# A nanobody against a putative restriction endonuclease domain

The surface this nanobody covers is built around a short stretch of β-strand, flanked by helices and loops and mixing hydrophobic side chains with charged ones. It belongs to a putative restriction endonuclease domain-containing protein from Myxococcota. All structures and changes in binding described here are predictions, not measurements.

Target: MRKAAVYAAAGIPEYWIVNLHDDVVEVSRAPQREARAYTETRVARRGERLELVALPGTSAAVDDLLPED

Starting nanobody: QVQLQESGGGLVQAGGSLRLSCAASGSGFSDYIMDWDRQAPGKQRELVATIDTGGSTDYADSVKGRFTISRDNAKNTVYLQMNSLKPEDTAVYYCNAPRLLAGRPIIEYWGQGTQVTVSS

Backbone model:
Amino acid sequence: MRKAAVYAAAGIPEYWIVNLHDDVVEVSRAPQREARAYTETRVARRGERLELVALPGTSAAVDDLLPED
Amino acid sequence: QVQLQESGGGLVQAGGSLRLSCAASGSGFSDYIMDWDRQAPGKQRELVATIDTGGSTDYADSVKGRFTISRDNAKNTVYLQMNSLKPEDTAVYYCNAPRLLAGRPIIEYWGQGTQVTVSS
Repeated sequence: MRKAAVYAAAGIPEYWIVNLHDDVVEVSRAPQREARAYTETRVARRGERLELVALPGTSAAVDDLLPED
Repeated sequence: QVQLQESGGGLVQAGGSLRLSCAASGSGFSDYIMDWDRQAPGKQRELVATIDTGGSTDYADSVKGRFTISRDNAKNTVYLQMNSLKPEDTAVYYCNAPRLLAGRPIIEYWGQGTQVTVSS
């Protein structure tokens, strides 16, 4: 069972995994409904900010999503 | 954002049972979909069981009939009852609480988890 495929098939704009093992946020964007997949992926690290696709001008700091050092 | 704490893992012989608990803090627990995921060494993360806000459940094929997810909204707790355990169920088990909000990403946390080890 693949969560990303379910979310992409539903047209969910973004899916973020806060990976506490690697201390990163794994970001999936640009869902393709028929392919049931996101076509853009990236890894965001401390010191970076992530803008929200559906709310331009709104962002979240990766440091705020991860526990303090 | 809900804070989640898994417990109940351990070492068990094949054929045995364990019950995992996931205690949530924060408000709005009854509004969250609650999932149990697992990751064994060298394998991809796998959704094991999900329970929605109305109590509807779904399971991975590999655990159907053996595992049961449940929730107690009064105690802000999700459980995973694992019966007829097999060595292939050995993994770190994670609780998470995806929530769908308009205009917001779905965010999953993958933290420390609770280790389940099933010996033959």

Numbering is sequential along each chain, not by an antibody scheme. Mutations are always in the nanobody, and each variant is made from, and compared with, the best design so far: the incumbent. The starting design cannot be placed confidently on the target.

## 1. G103I and Y109Q

Gly103 and Tyr109 sit in CDR3, the third binding loop, with no assignable contacts. The variant scores below the incumbent. It also lacks a reliable placement, so contacts offer no explanation.

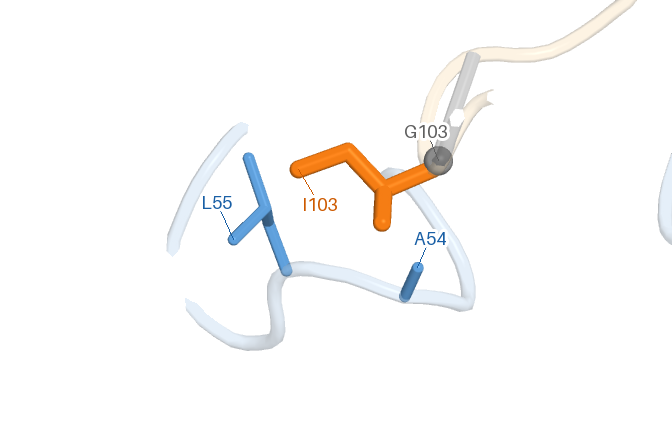
G103I near target Ala54 and Leu55, with the old side chain gray, the new one orange and target residues blue. In every panel, a dashed line is a polar contact in that particular model; the discussion ignores those that don't recur across predictions.

## 2. L100I and I107E

Leu100 and Ile107, also in CDR3, have no known partners. Changing them is predicted to weaken binding. The complex stays uncertain, and neither mutation can be singled out.

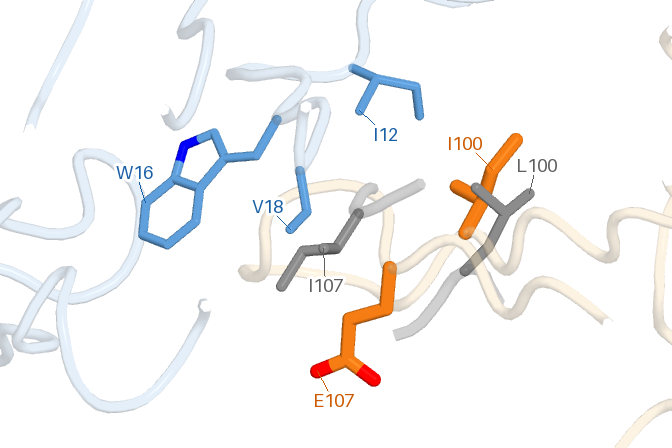
I107E and L100I with target Ile12, Trp16 and Val18.

## 3. A102R and E108D

Neither Ala102 nor Glu108 in CDR3 has defined contacts. This variant is more likely to bind, by the model, and becomes the incumbent.

An interface now emerges. Asp108 forms a salt bridge with target Lys3, and packs against and hydrogen-bonds to Tyr15. Its backbone pairs with target Trp16 and Val18, as though adding a strand to a sheet. Arg102 makes no lasting contact, but may still share the credit.

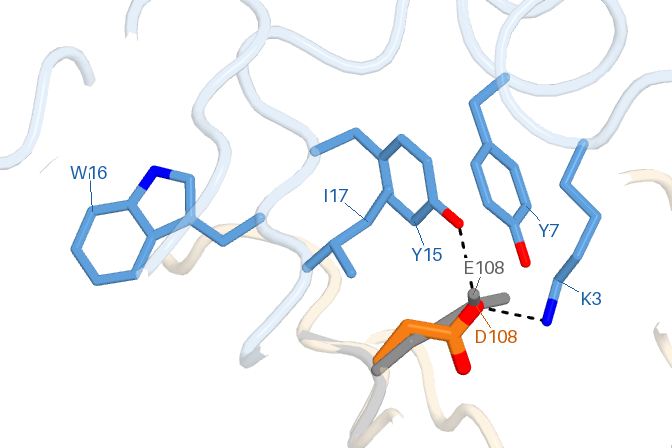
E108D with target Lys3, Tyr7, Tyr15 and Trp16.

## 4. N96D, G103E and D108W

In CDR3, Asn96 grazes target Lys3, Gly103 brushes Leu52, Ala54 and Leu55, and Asp108 holds the salt bridge. The predicted loss is large, and the placement becomes unreliable. Trading the carboxylate beside Lys3 for a bulky ring is a plausible cause, though not an isolated one.

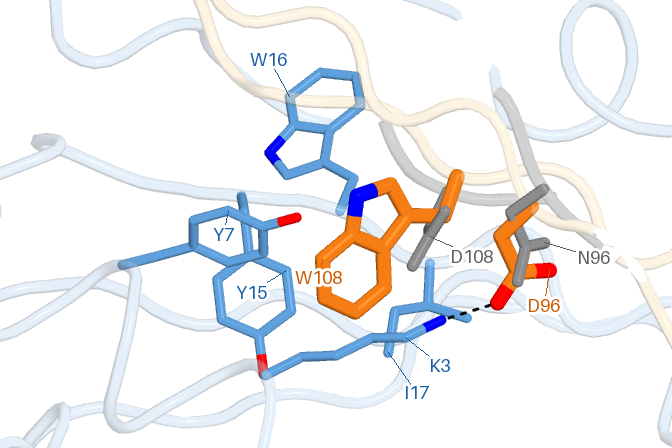
D108W and N96D with target Lys3, Tyr7 and Tyr15.

## 5. R104N

Arg104 in CDR3 lightly touches target Leu52 and Leu55. The variant scores level with the incumbent, which stays. Asn104 skims target Ile12, Pro13, Glu14 and Ala54, while nanobody Leu100 leaves Ile12. The positive charge at 104 appears dispensable.

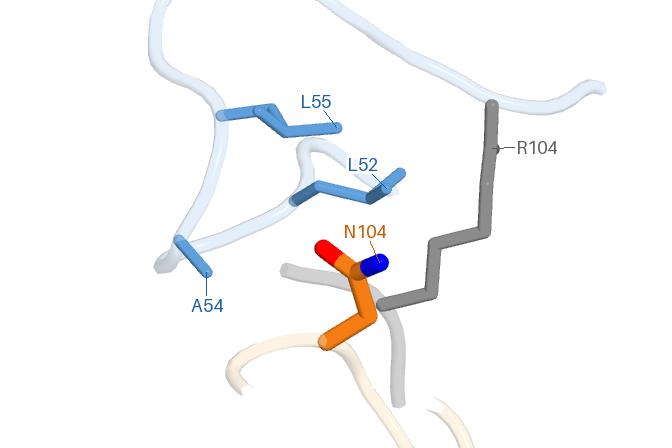
R104N with target Leu52, Ala54 and Leu55.

## 6. D35N, G103Q and R104K

Asp35 in CDR1 also forms a salt bridge with target Lys3, while Gly103 and Arg104 skirt the Leu52 and Leu55 patch. Binding is predicted to weaken, and no dependable complex remains. Neutralizing Asp35 or losing the glycine could be responsible.

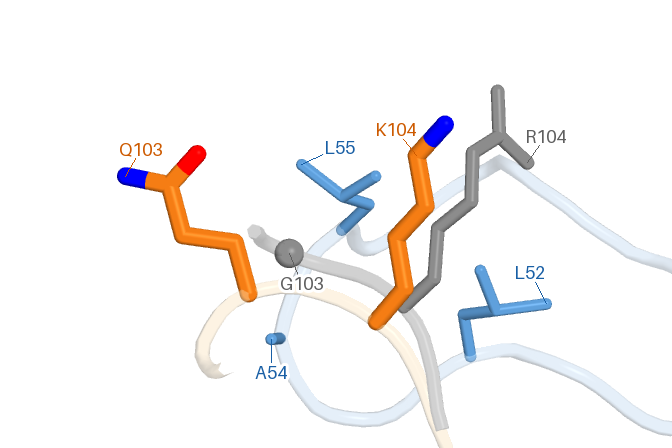
G103Q and R104K with target Leu52, Ala54 and Leu55.

## 7. G103P and I106L

Gly103 makes only glancing contacts, but CDR3's Ile106 rests against target Tyr7, Ile12 and Tyr15 and pairs its backbone with Glu14 and Trp16. The variant is less likely to bind, by the model, and its position is uncertain. Leucine favors strands less than β-branched isoleucine does, and proline restricts the loop; either might matter.

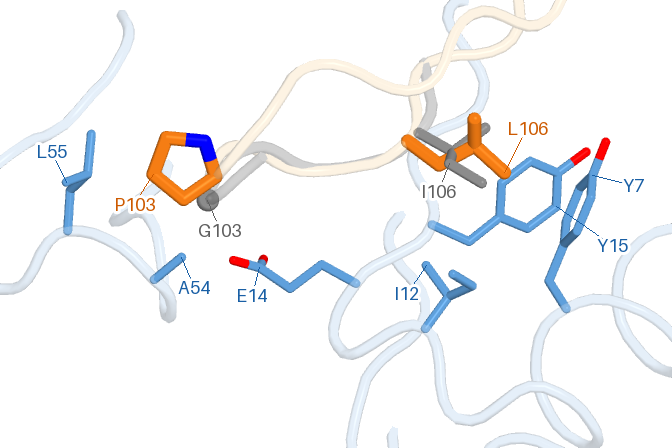
I106L and G103P with target Tyr7, Ile12, Tyr15 and Leu55.

## 8. P105G

Pro105 in CDR3 lies against target Glu14, Trp16 and Leu52. Removing its ring brings a predicted gain and a new incumbent.

Gly105 only brushes target Ile12, Pro13 and Glu14, but nanobody Leu101 takes over the proline's former partners. Nanobody Asp37 and Leu100 lose their packing on Lys3 and Ile12, respectively. A less constrained backbone probably lets the loop settle differently, showing that a well-packed residue can still be worth replacing.

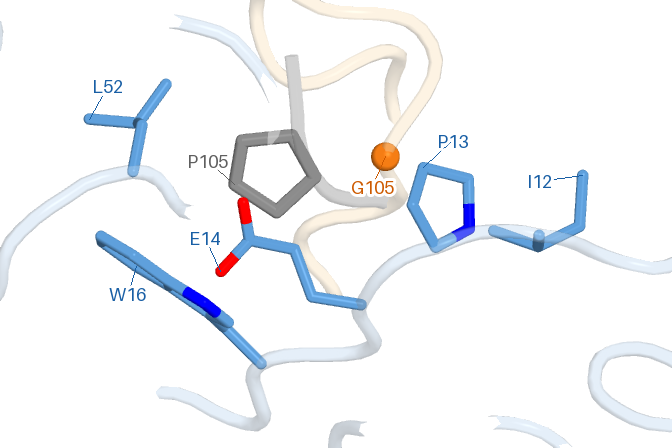
P105G with target Glu14, Trp16 and Leu52.

## 9. D35L, L101I and G103I

Asp35 pairs with target Lys3, Leu101 covers Glu14, Trp16 and Leu52, and Gly103 grazes Pro13 and Ala54. The variant scores far below the incumbent and has no trustworthy placement. Leucine cannot replace a salt bridge, and the isoleucines may also distort the loop.

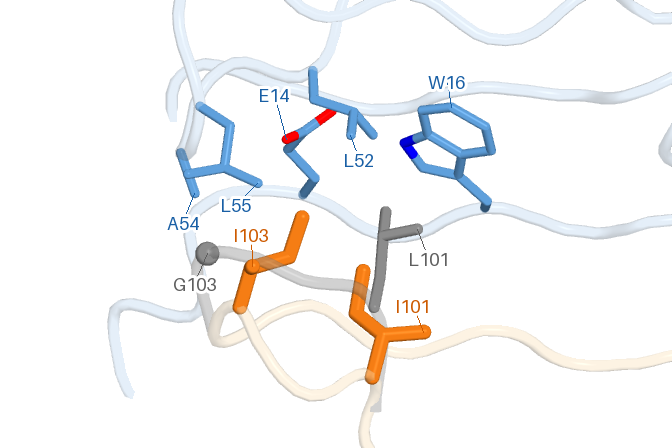
L101I and G103I with target Glu14, Trp16, Leu52 and Leu55.

## 10. L101M and R104N

Leu101 sits on target Glu14, Trp16 and Leu52, and Arg104 now packs on Pro13. This pair is predicted to strengthen binding and is carried forward.

Met101 keeps Trp16 and Leu52, Asn104 lightly touches Ile12 and Pro13, and framework Gln44 gains packing on target Arg2. Flexible methionine may suit the hydrophobic patch, but R104N, neutral earlier, could contribute in this altered loop.

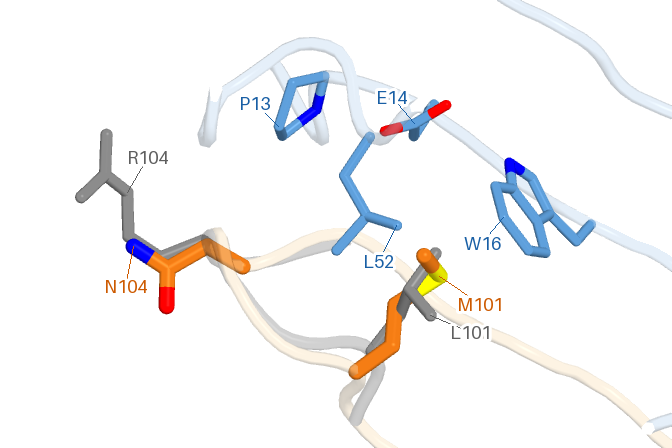
L101M and R104N with target Pro13, Trp16 and Leu52.

## 11. N96R, G103V and N104E

All three original residues touch the target lightly: Asn96 at Lys3, Gly103 at Pro13, Ala54 and Leu55, and Asn104 at Ile12 and Pro13. The variant is much less likely to bind, by the model, and cannot be placed with confidence. Arg96 could repel target Lys3, Glu104 could repel nearby Glu14, and valine may strain the loop.

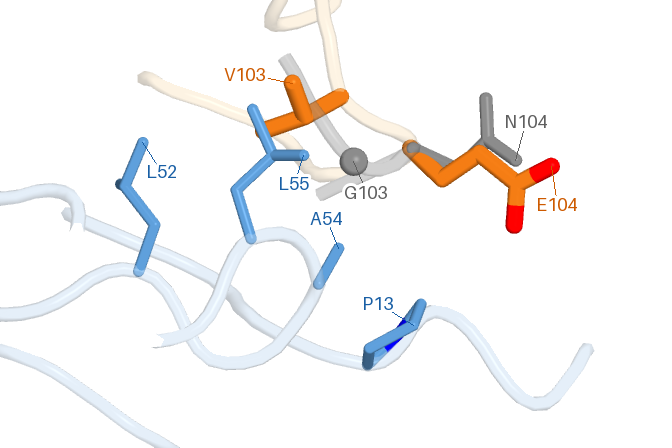
G103V and N104E with target Pro13, Leu52, Ala54 and Leu55.

## 12. R99I and L100Q

Neither Arg99 nor Leu100 in CDR3 touches the target consistently. The result is a predicted loss. The replacements also stay clear, but framework Leu47 loses its backbone hydrogen bonding with target Met1, suggesting an indirect effect.

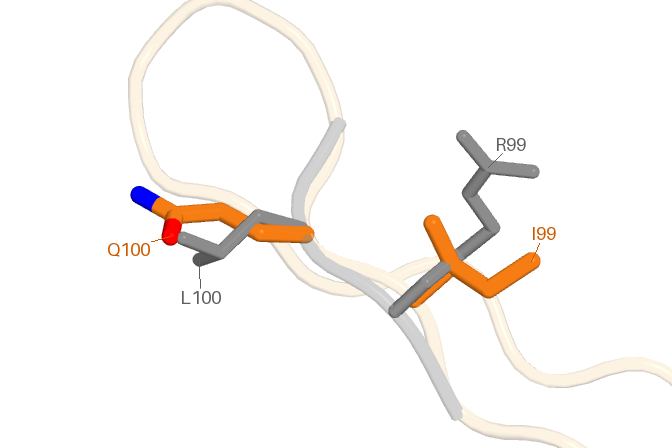
R99I and L100Q, with no target residue close enough to draw.

## 13. R99I

Here Arg99, which has no steady partner, changes alone. The variant scores below the incumbent, so this mutation is costly by itself. Ile99 has no steady partner either, and the contacts leave the loss unexplained.

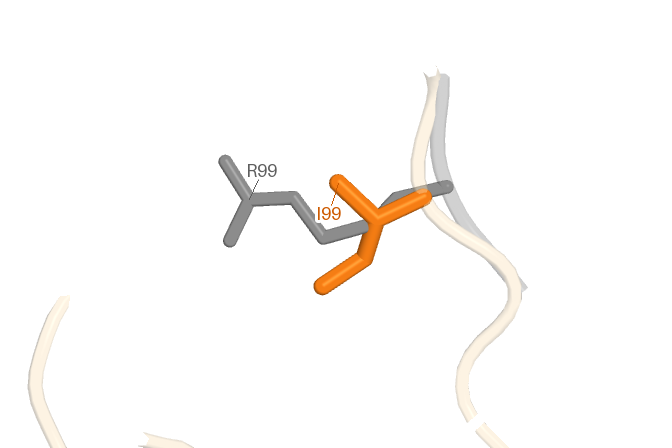
R99I, with no target residue in drawing range.

## 14. G103P

Gly103 skims target Pro13, Ala54 and Leu55. With proline there, the nanobody is predicted to bind more weakly.

Pro103 does pack on Ala54 and Leu55, and nanobody Tyr94 and Asn104 gain packing on His21 and Pro13, respectively. However, nanobody Arg102 loses the hold it had acquired on Leu55. Glycine's backbone freedom may be worth more than the extra packing, consistent with the decline in every variant that replaces it.

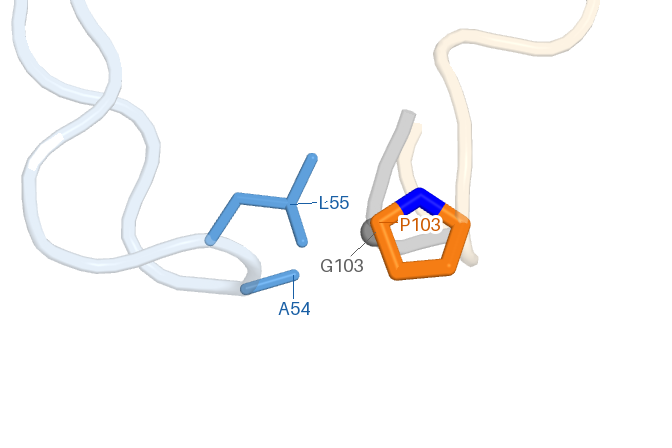
G103P with target Ala54 and Leu55.

## 15. D31S and R99I

Asp31 in CDR1, like Arg99, makes no persistent target contact. Predicted binding weakens. Neither replacement engages the target, and nanobody Gln44 stops packing on Arg2. R99I alone could account for the decline.

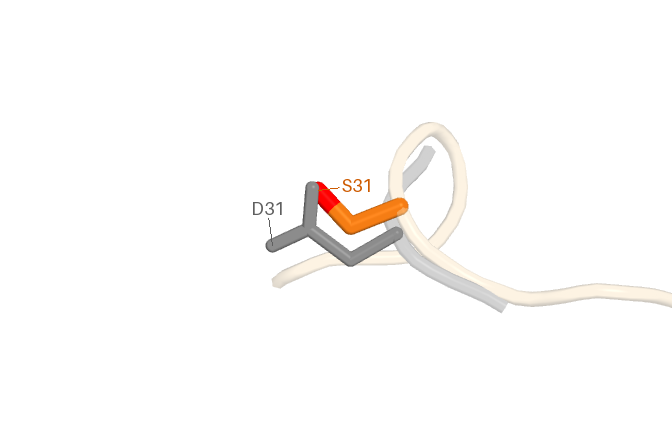
D31S, with no target residue near enough to show.

## 16. D108P and Y109F

Asp108 engages target Lys3 and Tyr15 and the backbone of Trp16 and Val18, while Tyr109 packs on Val18. A large predicted loss follows, with no reliable complex. Proline is the likelier cause, since it lacks both the charge and the backbone NH used in strand pairing.

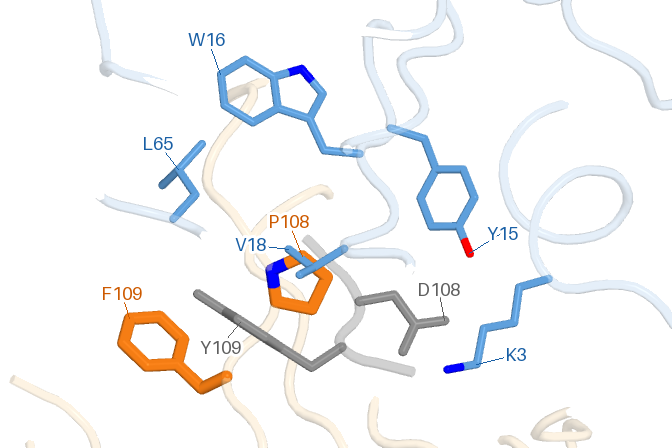
D108P and Y109F with target Lys3, Tyr15, Trp16 and Val18.

## 17. I106V and I107V

Ile106 contacts target Tyr7, Ile12 and Tyr15, and Ile107 lies across Trp16 and Val18. The shortened variant is predicted to bind more weakly.

Val106 retains its partners and backbone pairing, but Val107 no longer reaches Val18. In the framework, Leu47 loses packing on target Lys3, and Gln112 its hydrogen bond to the Leu20 backbone. Valine probably fills this hydrophobic surface less well.

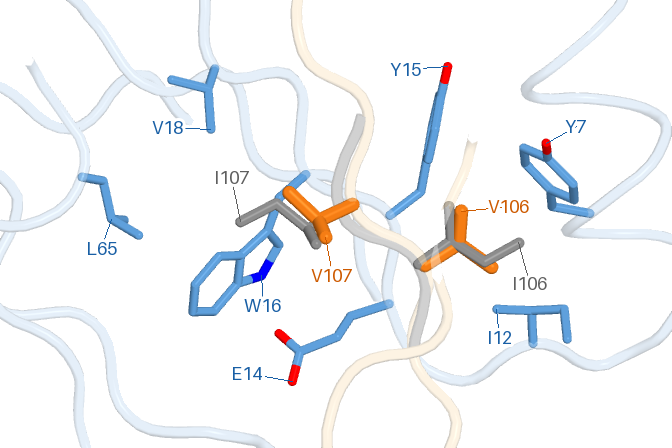
I106V and I107V with target Tyr7, Ile12, Tyr15, Trp16 and Val18.

## 18. D31S, D52N and L100Q

Asp31, Asp52 in CDR2 and Leu100 all lack steady contacts. Predicted binding is essentially unchanged, and the incumbent stays. The new residues also remain unengaged, and their apparent tolerance supports R99I as the problem in variants 12 and 15.

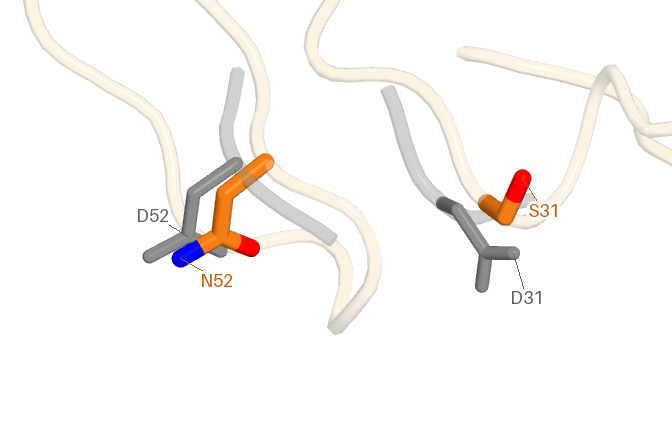
D31S and D52N, with no target residue close enough to draw.

## 19. M101L, G105A and D108E

Met101 packs on target Trp16 and Leu52, Gly105 brushes Ile12, Pro13 and Glu14, and Asp108 binds Lys3 and Tyr15. The variant scores above the incumbent and replaces it.

Glu108 preserves the aspartate's interactions and, being longer, adds packing and a hydrogen bond with target Tyr7. Ala105 packs on Glu14, while Leu101 keeps only Trp16. In the framework, Asp37 regains packing on Lys3, Arg45 gains backbone pairing with Lys3 and packing on Ile17, and Gln112 loses its bond to Leu20. Glutamate's reach and alanine's methyl group may both help.

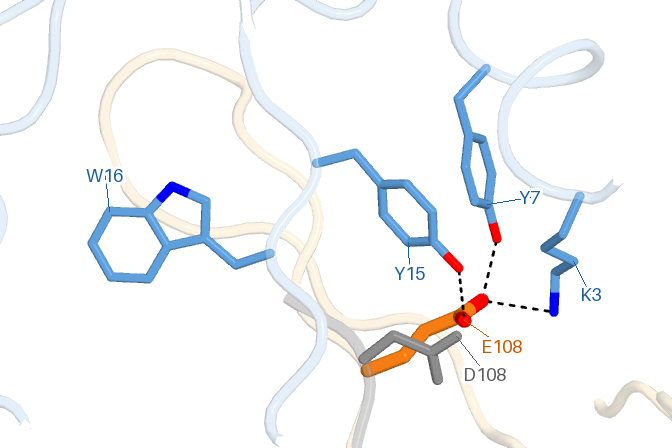
D108E with target Lys3, Tyr7, Tyr15 and Trp16.

## What this target wants

Variant 19 is the best design overall, scoring far above the start with a confidently predicted interface.

Final nanobody: QVQLQESGGGLVQAGGSLRLSCAASGSGFSDYIMDWDRQAPGKQRELVATIDTGGSTDYADSVKGRFTISRDNAKNTVYLQMNSLKPEDTAVYYCNAPRLLRGNAIIEYWGQGTQVTVSS

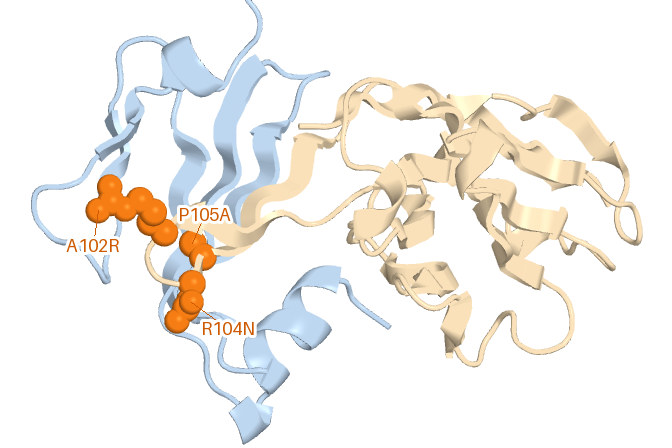
The final complex, target pale blue and nanobody pale orange, with side chains that differ from the start as orange spheres.

Positions 101 and 108 have returned to their original residues, leaving only A102R, R104N and P105A. Since the start already has Glu108, its fit apparently depends on the loop before it.

The predictions favor a CDR3 strand, from Ile106 to framework Trp110, pairing with the target backbone between Glu14 and Leu20. It works best with isoleucines at 106 and 107 and an aromatic Tyr109 against target Val18 and Leu20. Acidic side chains at nanobody positions 35, 37 and 108 surround target Lys3. Framework Gln44, Arg45 and Leu47 hold the target's first residues, with Arg45 also forming a salt bridge to Glu26.

In the preceding loop, the predictions favor leucine or methionine at 101 against target Trp16, Arg102 beside Leu55, glycine at 103 and a small residue at 105. They argue against proline at 103, 105 or 108, shortening both isoleucines, swapping Arg99 for isoleucine, and, on the evidence of combined mutations, removing the acids around target Lys3.